Interviewer: The target is a DinB family protein from a Chloroflexota bacterium: MTGTVMAEALAHIYTLNHRNALEAVADLDEDKLRWRPPRSNSVAFNLWHIARWADHFQSILSTMTPTLRERIGATPELWTRAGYAAKWGFPQDGLGTVQTGMGMDEDASAKLALPAKPELLHYVTGAFELADRGVRLVRDDDLTQPAELDADRVPWLSSPTQYGTVGIWIATGIRHEARHLGMIEALKGASGLRGTVTV

The starting binder is a nanobody, numbered sequentially along its chain: EVQLVESGGGLVQAGGSLRLSCAASGRTDSIFLMGWFRQAPGKERTFVARIWWRYGFKYYADSVKGRFTISRDNAKNTVYLQMNSLKPEDTAIYYCAATGDVDNPDEYDYWGQGTQVTVSS

Computed backbone of the complex, before any changes:
Amino acid sequence: MTGTVMAEALAHIYTLNHRNALEAVADLDEDKLRWRPPRSNSVAFNLWHIARWADHFQSILSTMTPTLRERIGATPELWTRAGYAAKWGFPQDGLGTVQTGMGMDEDASAKLALPAKPELLHYVTGAFELADRGVRLVRDDDLTQPAELDADRVPWLSSPTQYGTVGIWIATGIRHEARHLGMIEALKGASGLRGTVTV
Amino acid sequence: EVQLVESGGGLVQAGGSLRLSCAASGRTDSIFLMGWFRQAPGKERTFVARIWWRYGFKYYADSVKGRFTISRDNAKNTVYLQMNSLKPEDTAIYYCAATGDVDNPDEYDYWGQGTQVTVSS
């Protein structure tokens, strides 16, 4: 257990986001999943967005350092290698940065034809599983390694070293996914349901 | 390299209950999904229920919702199917299945030998 304490804590928190997201939507029917107030995205959109970021996150993590590539193995995004955009009839353009929904036009996101819950969850649970497999293989001595990133894969970078270390990359993923989980819980409350993980 | 062994099948009257068990051995750390399927005489094998190993998320066929419960005992690497309010149409050989394949989650790689469930009227 020594030498992995911080990495295990990060992996635990990261995996909790995924378990909580699935718990939050477990009892939602298709109407609640797709419901949205004006100028907000649906629960389904936020769930897809979390999964897209987890998939992107794990693909980058899997090749971020020589040690992580050896231990995790290069793991291309499930989204692209399993052809999910094509399966769902999604456009090639206009899905936001790295097709994650980030920066997506609000009218376009409102019209995005996300599939029914079973098909949506095929992707979501697969993306979460790949991300959790990867992060659980991170050790404490990985956390301080430089996270030099390729602008082709991370196009919002202002510099190759923007995230500093592997540990900061993981912390950023935790923060971003938790933010959208909070949006899911808020949407449930706004639609008259009780949140799963609220104060 | 995952082996699955079902148990708990038998004869039961309509309205009764049975609990099926599926003990997993071998490389159980690679499991993504486990589930139950059933095959009535002369029919195709059909999905009953599944559980995601990491998240505990559960999914059921419409025909068994509210009557069947899938669960997992982490200490025993065992999956259960609690079957309540049994009907004659639940009569089938019940199979446990598992996969580690994230890309093809509907294609189960490992199958047990099956256990017979017979529901008499």

Designer: Every structure and outcome here is a computed prediction, with no binding measurements behind it.

Interviewer: Does the W52H+Y55G mutant hold onto the target as well as the starting design?

Designer: No, it is predicted to hold on far less well. In CDR2, H52 keeps tryptophan's hydrogen bond to the target's T125 and adds one to H122. But Y55 lies against the target's R19, L22, F128 and E129 and hydrogen-bonds to D132, whereas glycine only grazes L22. Losing that ring is the likelier cause. The starting design remains the current lead.

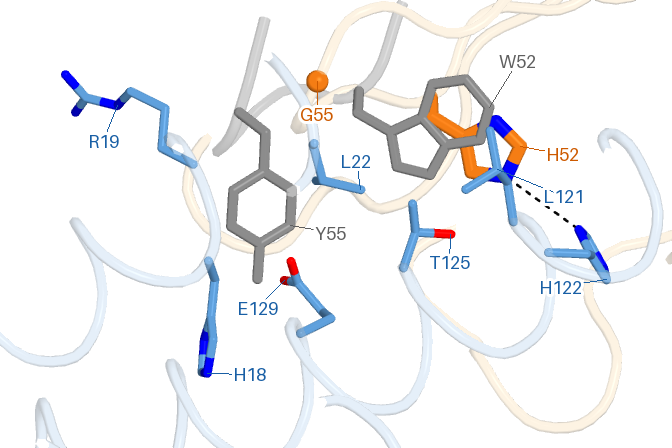
W52H+Y55G near the target's L22, H122, T125 and E129, with old side chains gray, new ones orange and target residues blue. Throughout, dashed lines are the polar contacts of just the one model drawn; the text goes by what most predictions agree on, which may be fewer bonds.

Interviewer: Does the binder attach better after R54S+D103E?

Designer: No, the modelled attachment is weaker. At binder position 54, a salt bridge to the target's E129 becomes a hydrogen bond. In CDR3, E103 preserves the salt bridge to the target's R81, but the binder's G100 loses its backbone hydrogen bond to R133. Either mutation could be responsible, and neither is kept.

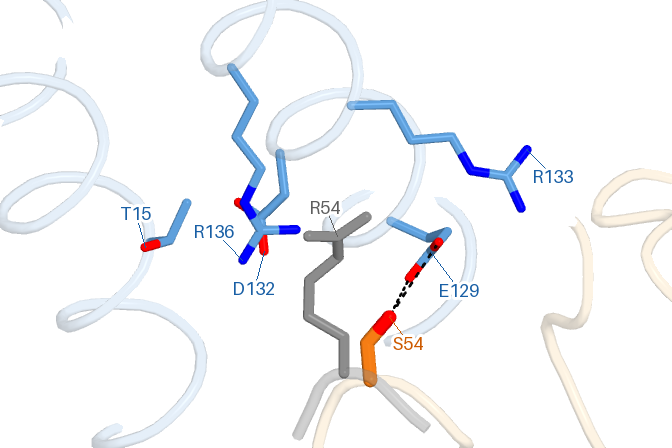
R54S beside the target's E129, D132, R133 and R136.

Interviewer: Could F32R+R50H weaken the interaction?

Designer: Yes, a large loss is predicted, and the binder finds no reliable placement. In the current lead, F32 of CDR1 covers the target's T125, G126 and E129, while R50 of CDR2 hydrogen-bonds to H122. A charge may suit that shallow helix surface poorly, and histidine has less reach than arginine, but both explanations are inferences.

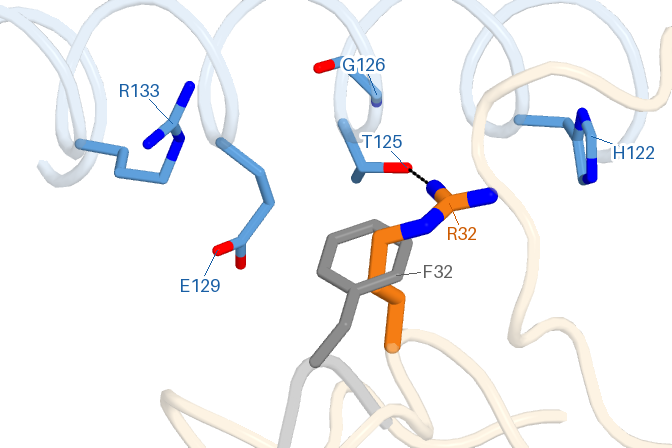
F32R near the target's T125, G126 and E129.

Interviewer: Is Y55H+D103P worth making?

Designer: Probably not; binding is predicted to fall sharply. The binder gives up its broadly engaged tyrosine and its salt bridge to the target's R81, and proline also constrains the CDR3 backbone. The modelled complex is too uncertain to show what replaces those contacts.

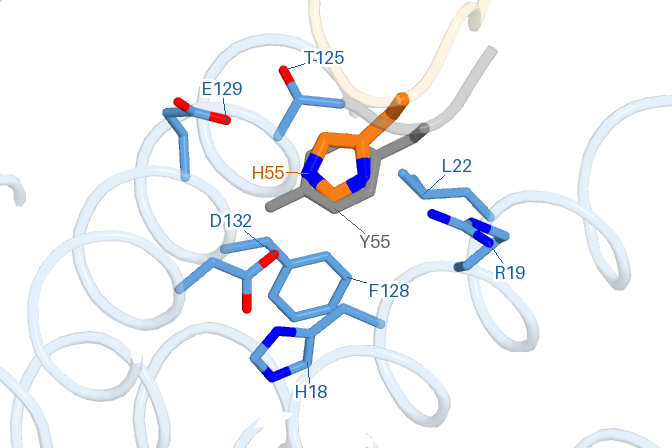
Y55H near the target's R19, L22, F128 and D132.

Interviewer: F32R+W52H: good idea or bad idea for binding?

Designer: Bad idea, by the prediction: binding drops steeply, again without a trustworthy pose. Both original rings rest against the target's T125, so replacing them together may strip too much cover from that helix.

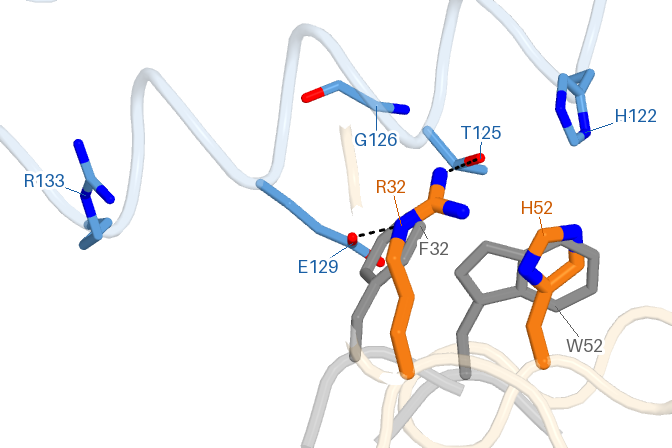
F32R+W52H around the target's H122, T125, G126 and E129.

Interviewer: What is your verdict on F32K+V102F?

Designer: Strongly unfavourable in the prediction. K32 gains a salt bridge to the target's E129 but leaves T125 and G126. In CDR3, V102 touches the target's hydrophobic L78 and L130, while the bulkier F102 lies toward H122 and T125 instead. The new charge pair apparently cannot make up for that rearrangement, so the current lead is still the starting design.

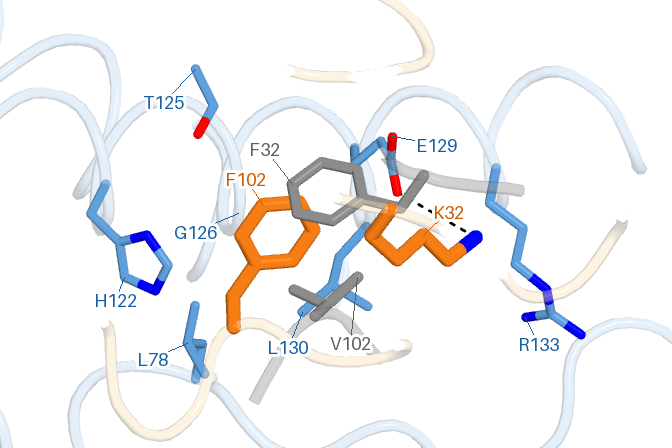
F32K+V102F among the target's L78, H122, T125, E129 and L130.

Interviewer: Does the G100K+D103Y mutant hold on as well as the current lead?

Designer: Yes, and it is predicted to hold on better. In CDR3, K100 makes the same backbone hydrogen bond to the target's R133 as glycine. Y103 gives up the salt bridge to R81, but settles against the target's P76, L78, R81 and L130 and hydrogen-bonds to the backbone of P76. A ring with a polar tip suits this largely nonpolar patch and plausibly explains the gain, though lysine may contribute. This mutant becomes the current lead.

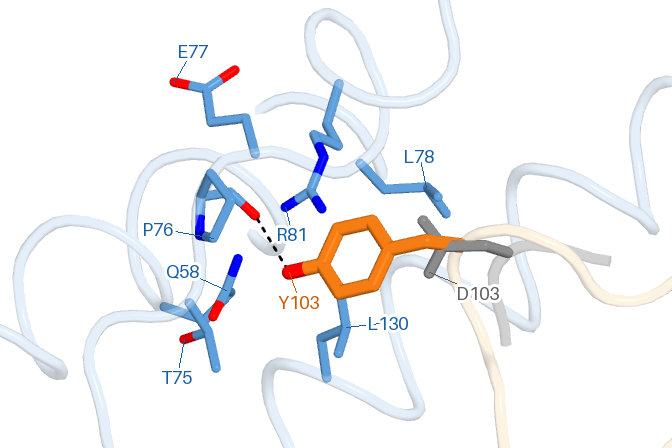
D103Y beside the target's P76, L78, R81 and L130.

Interviewer: Does F57V+V102I make it attach better?

Designer: Yes, it is predicted to attach better. In CDR2, V57 retains contact with the target's L22 and L121 while letting go of A26. I102 touches the target's G126 and L130 but no longer L78 or E129. Elsewhere, the binder's L33 and R50 engage H122, and F32 moves toward R133. The mutated residues touch less of the target, so their own contacts don't explain the gain. Both carry forward into the current lead.

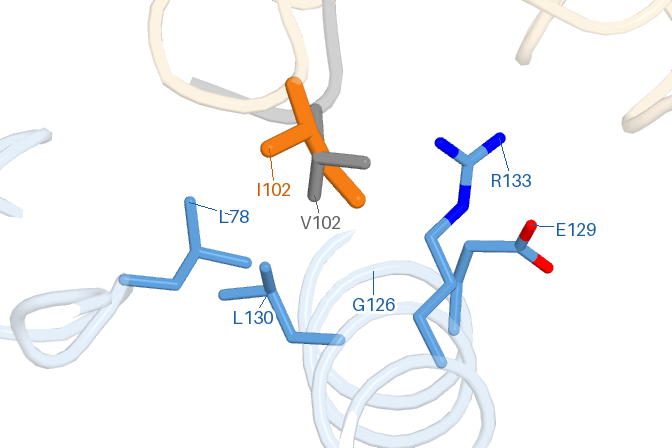
V102I near the target's L78, G126, E129 and L130.

Interviewer: Could F32L+R50G weaken the interaction?

Designer: Yes, it is expected to weaken it greatly. L32 touches the target's E129 and R133 just as phenylalanine does. Glycine, however, gives up R50's hydrogen bond and contact with the target's H122, and the binder's L33 slips off that histidine too. That points toward R50G, without clearing F32L.

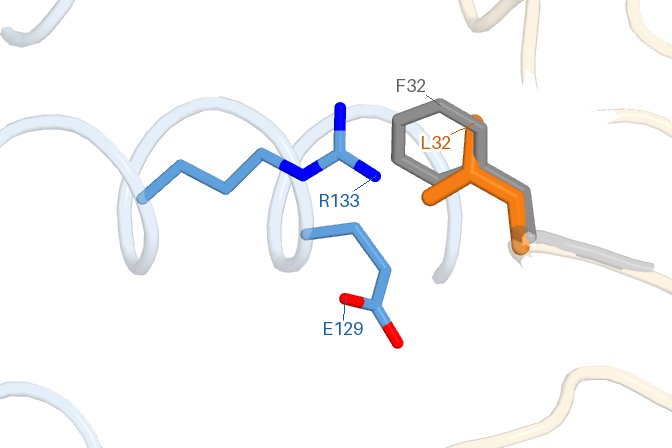
F32L beside the target's E129 and R133.

Interviewer: Would R54Y+V57G be worth it?

Designer: Probably not; the predicted fall is large. Y54 trades the salt bridge to the target's E129 for hydrogen bonds to R19, R136 and E129. Meanwhile, G57 has no side chain to cover the target's L22 and L121. The added polar contacts may not repay the loss of that hydrophobic cover.

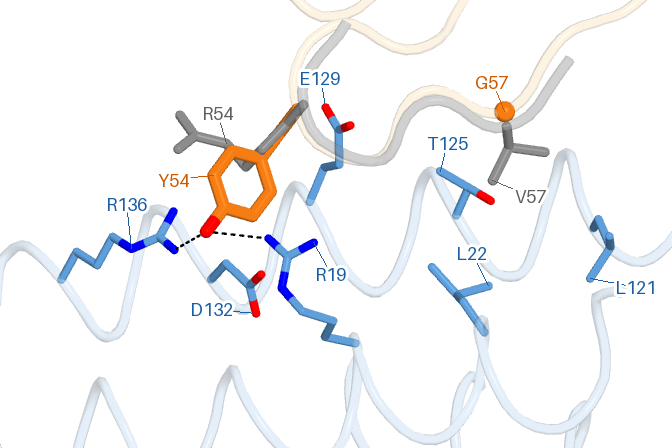
R54Y+V57G near the target's R19, L22, L121, E129 and R136.

Interviewer: Is W52H+Y103E a good or bad idea?

Designer: Bad, as computed affinity drops. W52 now spans the target's H122, T125 and G126, whereas histidine holds only T125. E103 restores a salt bridge to the target's R81 but loses P76 and L130. Both swaps shrink an aromatic surface, which the charge pair does not seem to offset.

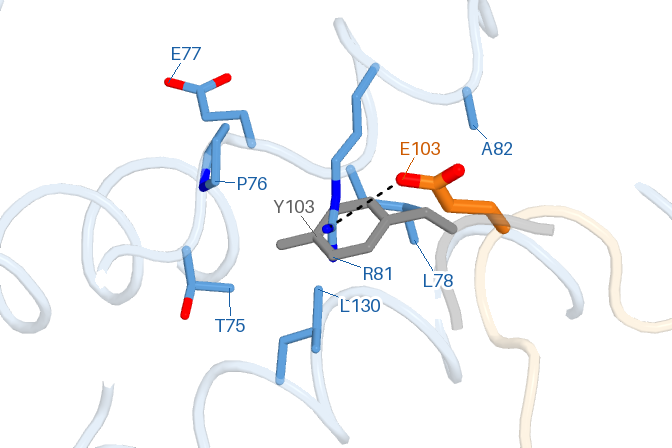
Y103E beside the target's P76, L78, R81 and L130.

Interviewer: What verdict would you give R50I+Y55H?

Designer: Unfavourable; predicted binding goes down and the pose shifts. I50 cannot hydrogen-bond through its side chain and loses touch with the target's H122. H55 keeps the bond to the target's D132 but exchanges H18, R19 and T125 for F128 and E129. Preserving that bond is apparently not enough.

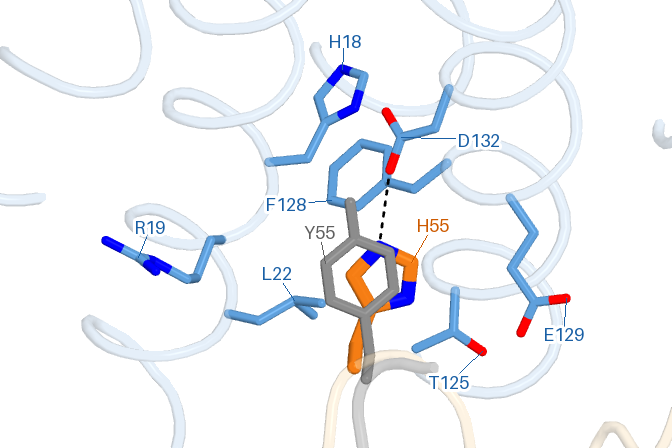
Y55H near the target's H18, R19, L22 and D132.

Interviewer: Does the R50F+D106G mutant hold on as well as before?

Designer: No, its modelled grip is weaker. The binder's R50 and, in CDR3, D106 both hydrogen-bond to the target's H122. F50 still touches it but cannot form that bond, and G106 makes no lasting contact. The binder's W52 loses its bond there too. I infer that this histidine favors polar partners.

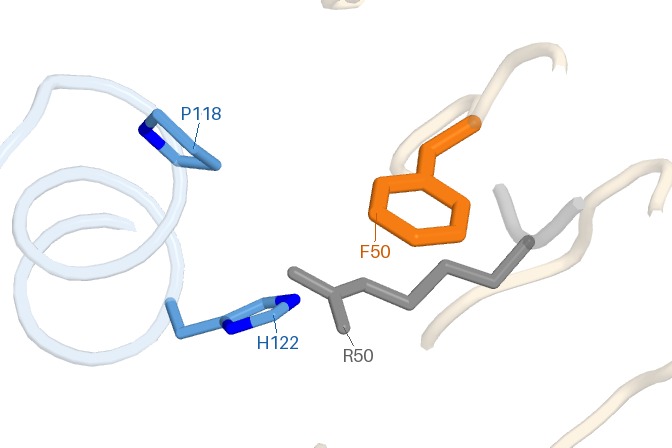
R50F near the target's P118 and H122.

Interviewer: Does it attach better after Y103S+P105E?

Designer: No, it is predicted to attach far less well. Of tyrosine's partners on the target, S103 keeps only R81. E105 gains a hydrogen bond to the target's H122, which proline only brushes. Uncovering the nonpolar patch probably outweighs that gain, and removing proline may also loosen CDR3.

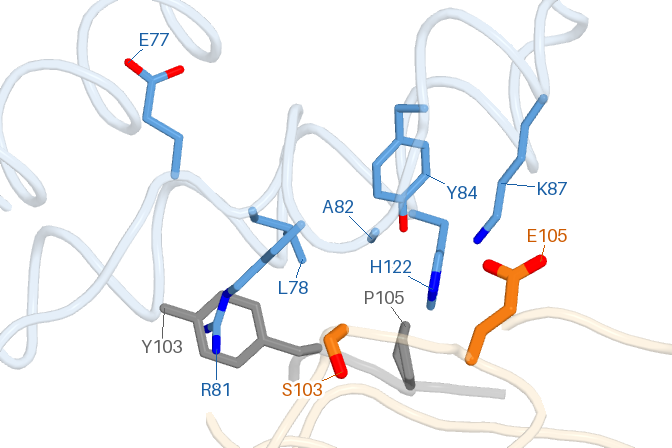
Y103S+P105E near the target's L78, R81, Y84 and H122.

Interviewer: Could L33N+Y103R weaken the interaction?

Designer: Yes, severely according to the prediction, which yields no dependable pose. The mutations replace a CDR1 leucine touching the target's H122 and the tyrosine lying against P76, L78 and L130. Arginine would also bring positive charge near the target's R81, though repulsion is only a guess.

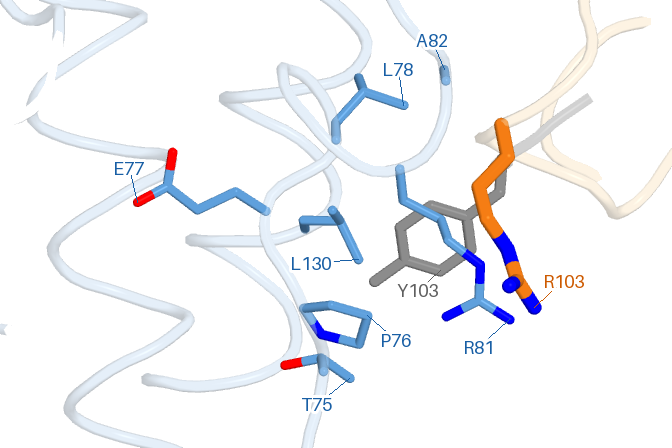
Y103R laid onto the current lead's pose, near the target's P76, L78, R81 and L130.

Interviewer: Is S30N+Y55N worth trying?

Designer: Probably not; binding is expected to fall a long way. In CDR1, N30 gains a backbone hydrogen bond to the target's R133, which serine hardly reaches. But N55 retains only the target's L22, losing H18, R19, T125 and D132. The pose shifts and R50's bond to the target's H122 breaks, suggesting that tyrosine helps seat the whole binder.

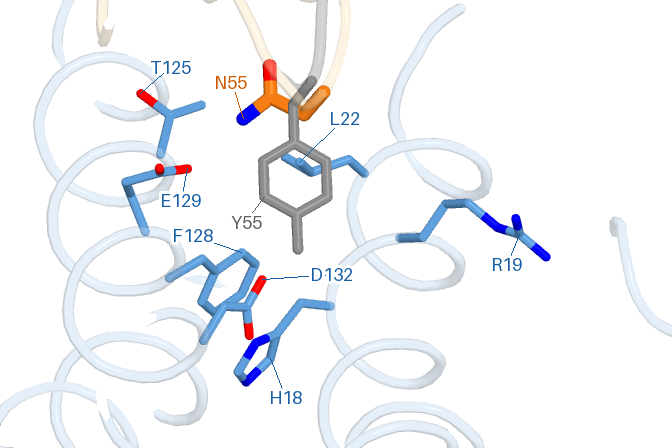
Y55N near the target's H18, R19, L22, T125 and D132.

Interviewer: R54H+T99S: good idea or bad idea?

Designer: Good idea; predicted affinity rises. R54 forms a salt bridge with the target's E129 but sits near the positive R133 and R136. The largely neutral H54 still lies against E129 and hydrogen-bonds to it, plausibly with less repulsion. Removing charge is no guarantee, since the serine and tyrosine mutants fare worse, albeit with other mutations. Binder position 99 has no persistent target contact before or after, but an indirect effect is possible. This mutant becomes the current lead.

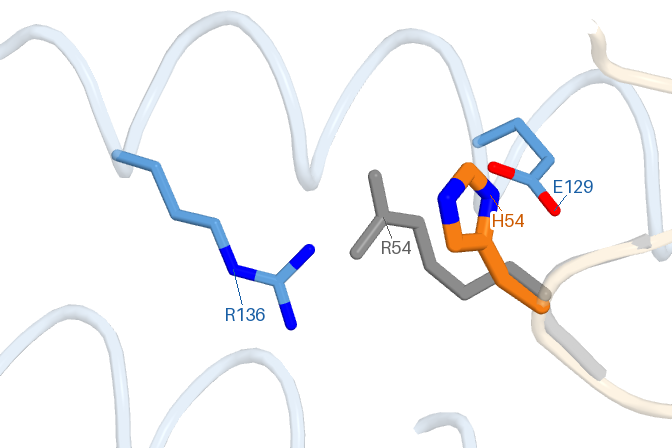
R54H beside the target's E129 and R136.

Interviewer: Which design is best overall?

Designer: That one, carrying R54H+F57V+T99S+G100K+V102I+D103Y. It is predicted to bind far better than the starting design, with a confidently modelled interface.

Its sequence is: EVQLVESGGGLVQAGGSLRLSCAASGRTDSIFLMGWFRQAPGKERTFVARIWWHYGVKYYADSVKGRFTISRDNAKNTVYLQMNSLKPEDTAIYYCAASKDIYNPDEYDYWGQGTQVTVSS

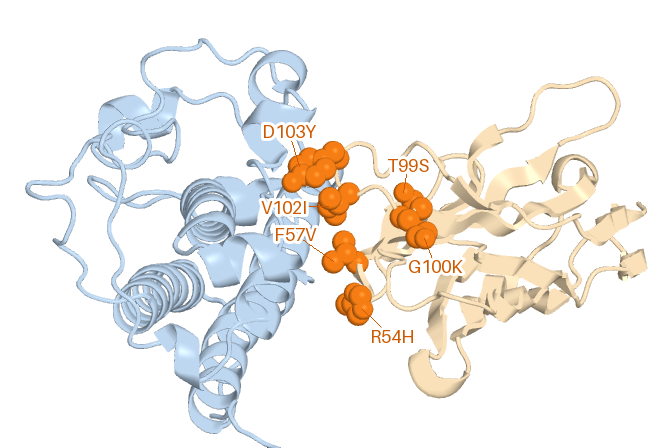
The final complex, with the target pale blue, the binder pale orange and side chains that differ from the start as orange spheres.

Interviewer: So what does this target want from a binder?

Designer: The predictions favor aromatic cover along its helices, secured by hydrogen bonds. The binder's Y55 spans the target's H18, R19 and L22 and bonds to D132, while Y103 covers P76, L78, R81 and L130. Between them, W52 lies along the target's H122, T125 and G126, and F32 meets E129.

They also favor the binder's R50 and D106 as polar partners for the target's H122, and H54 for E129. Moderately sized hydrophobic side chains suit binder position 57, against the target's L22 and L121, and position 102, against G126.

They argue against shrinking the binder's aromatic residues at 32, 52, 55 and 103, trading those rings for charges, or cutting 50 or 57 back to glycine. Every mutation comes paired with another, so these preferences are inferred from patterns across mutants.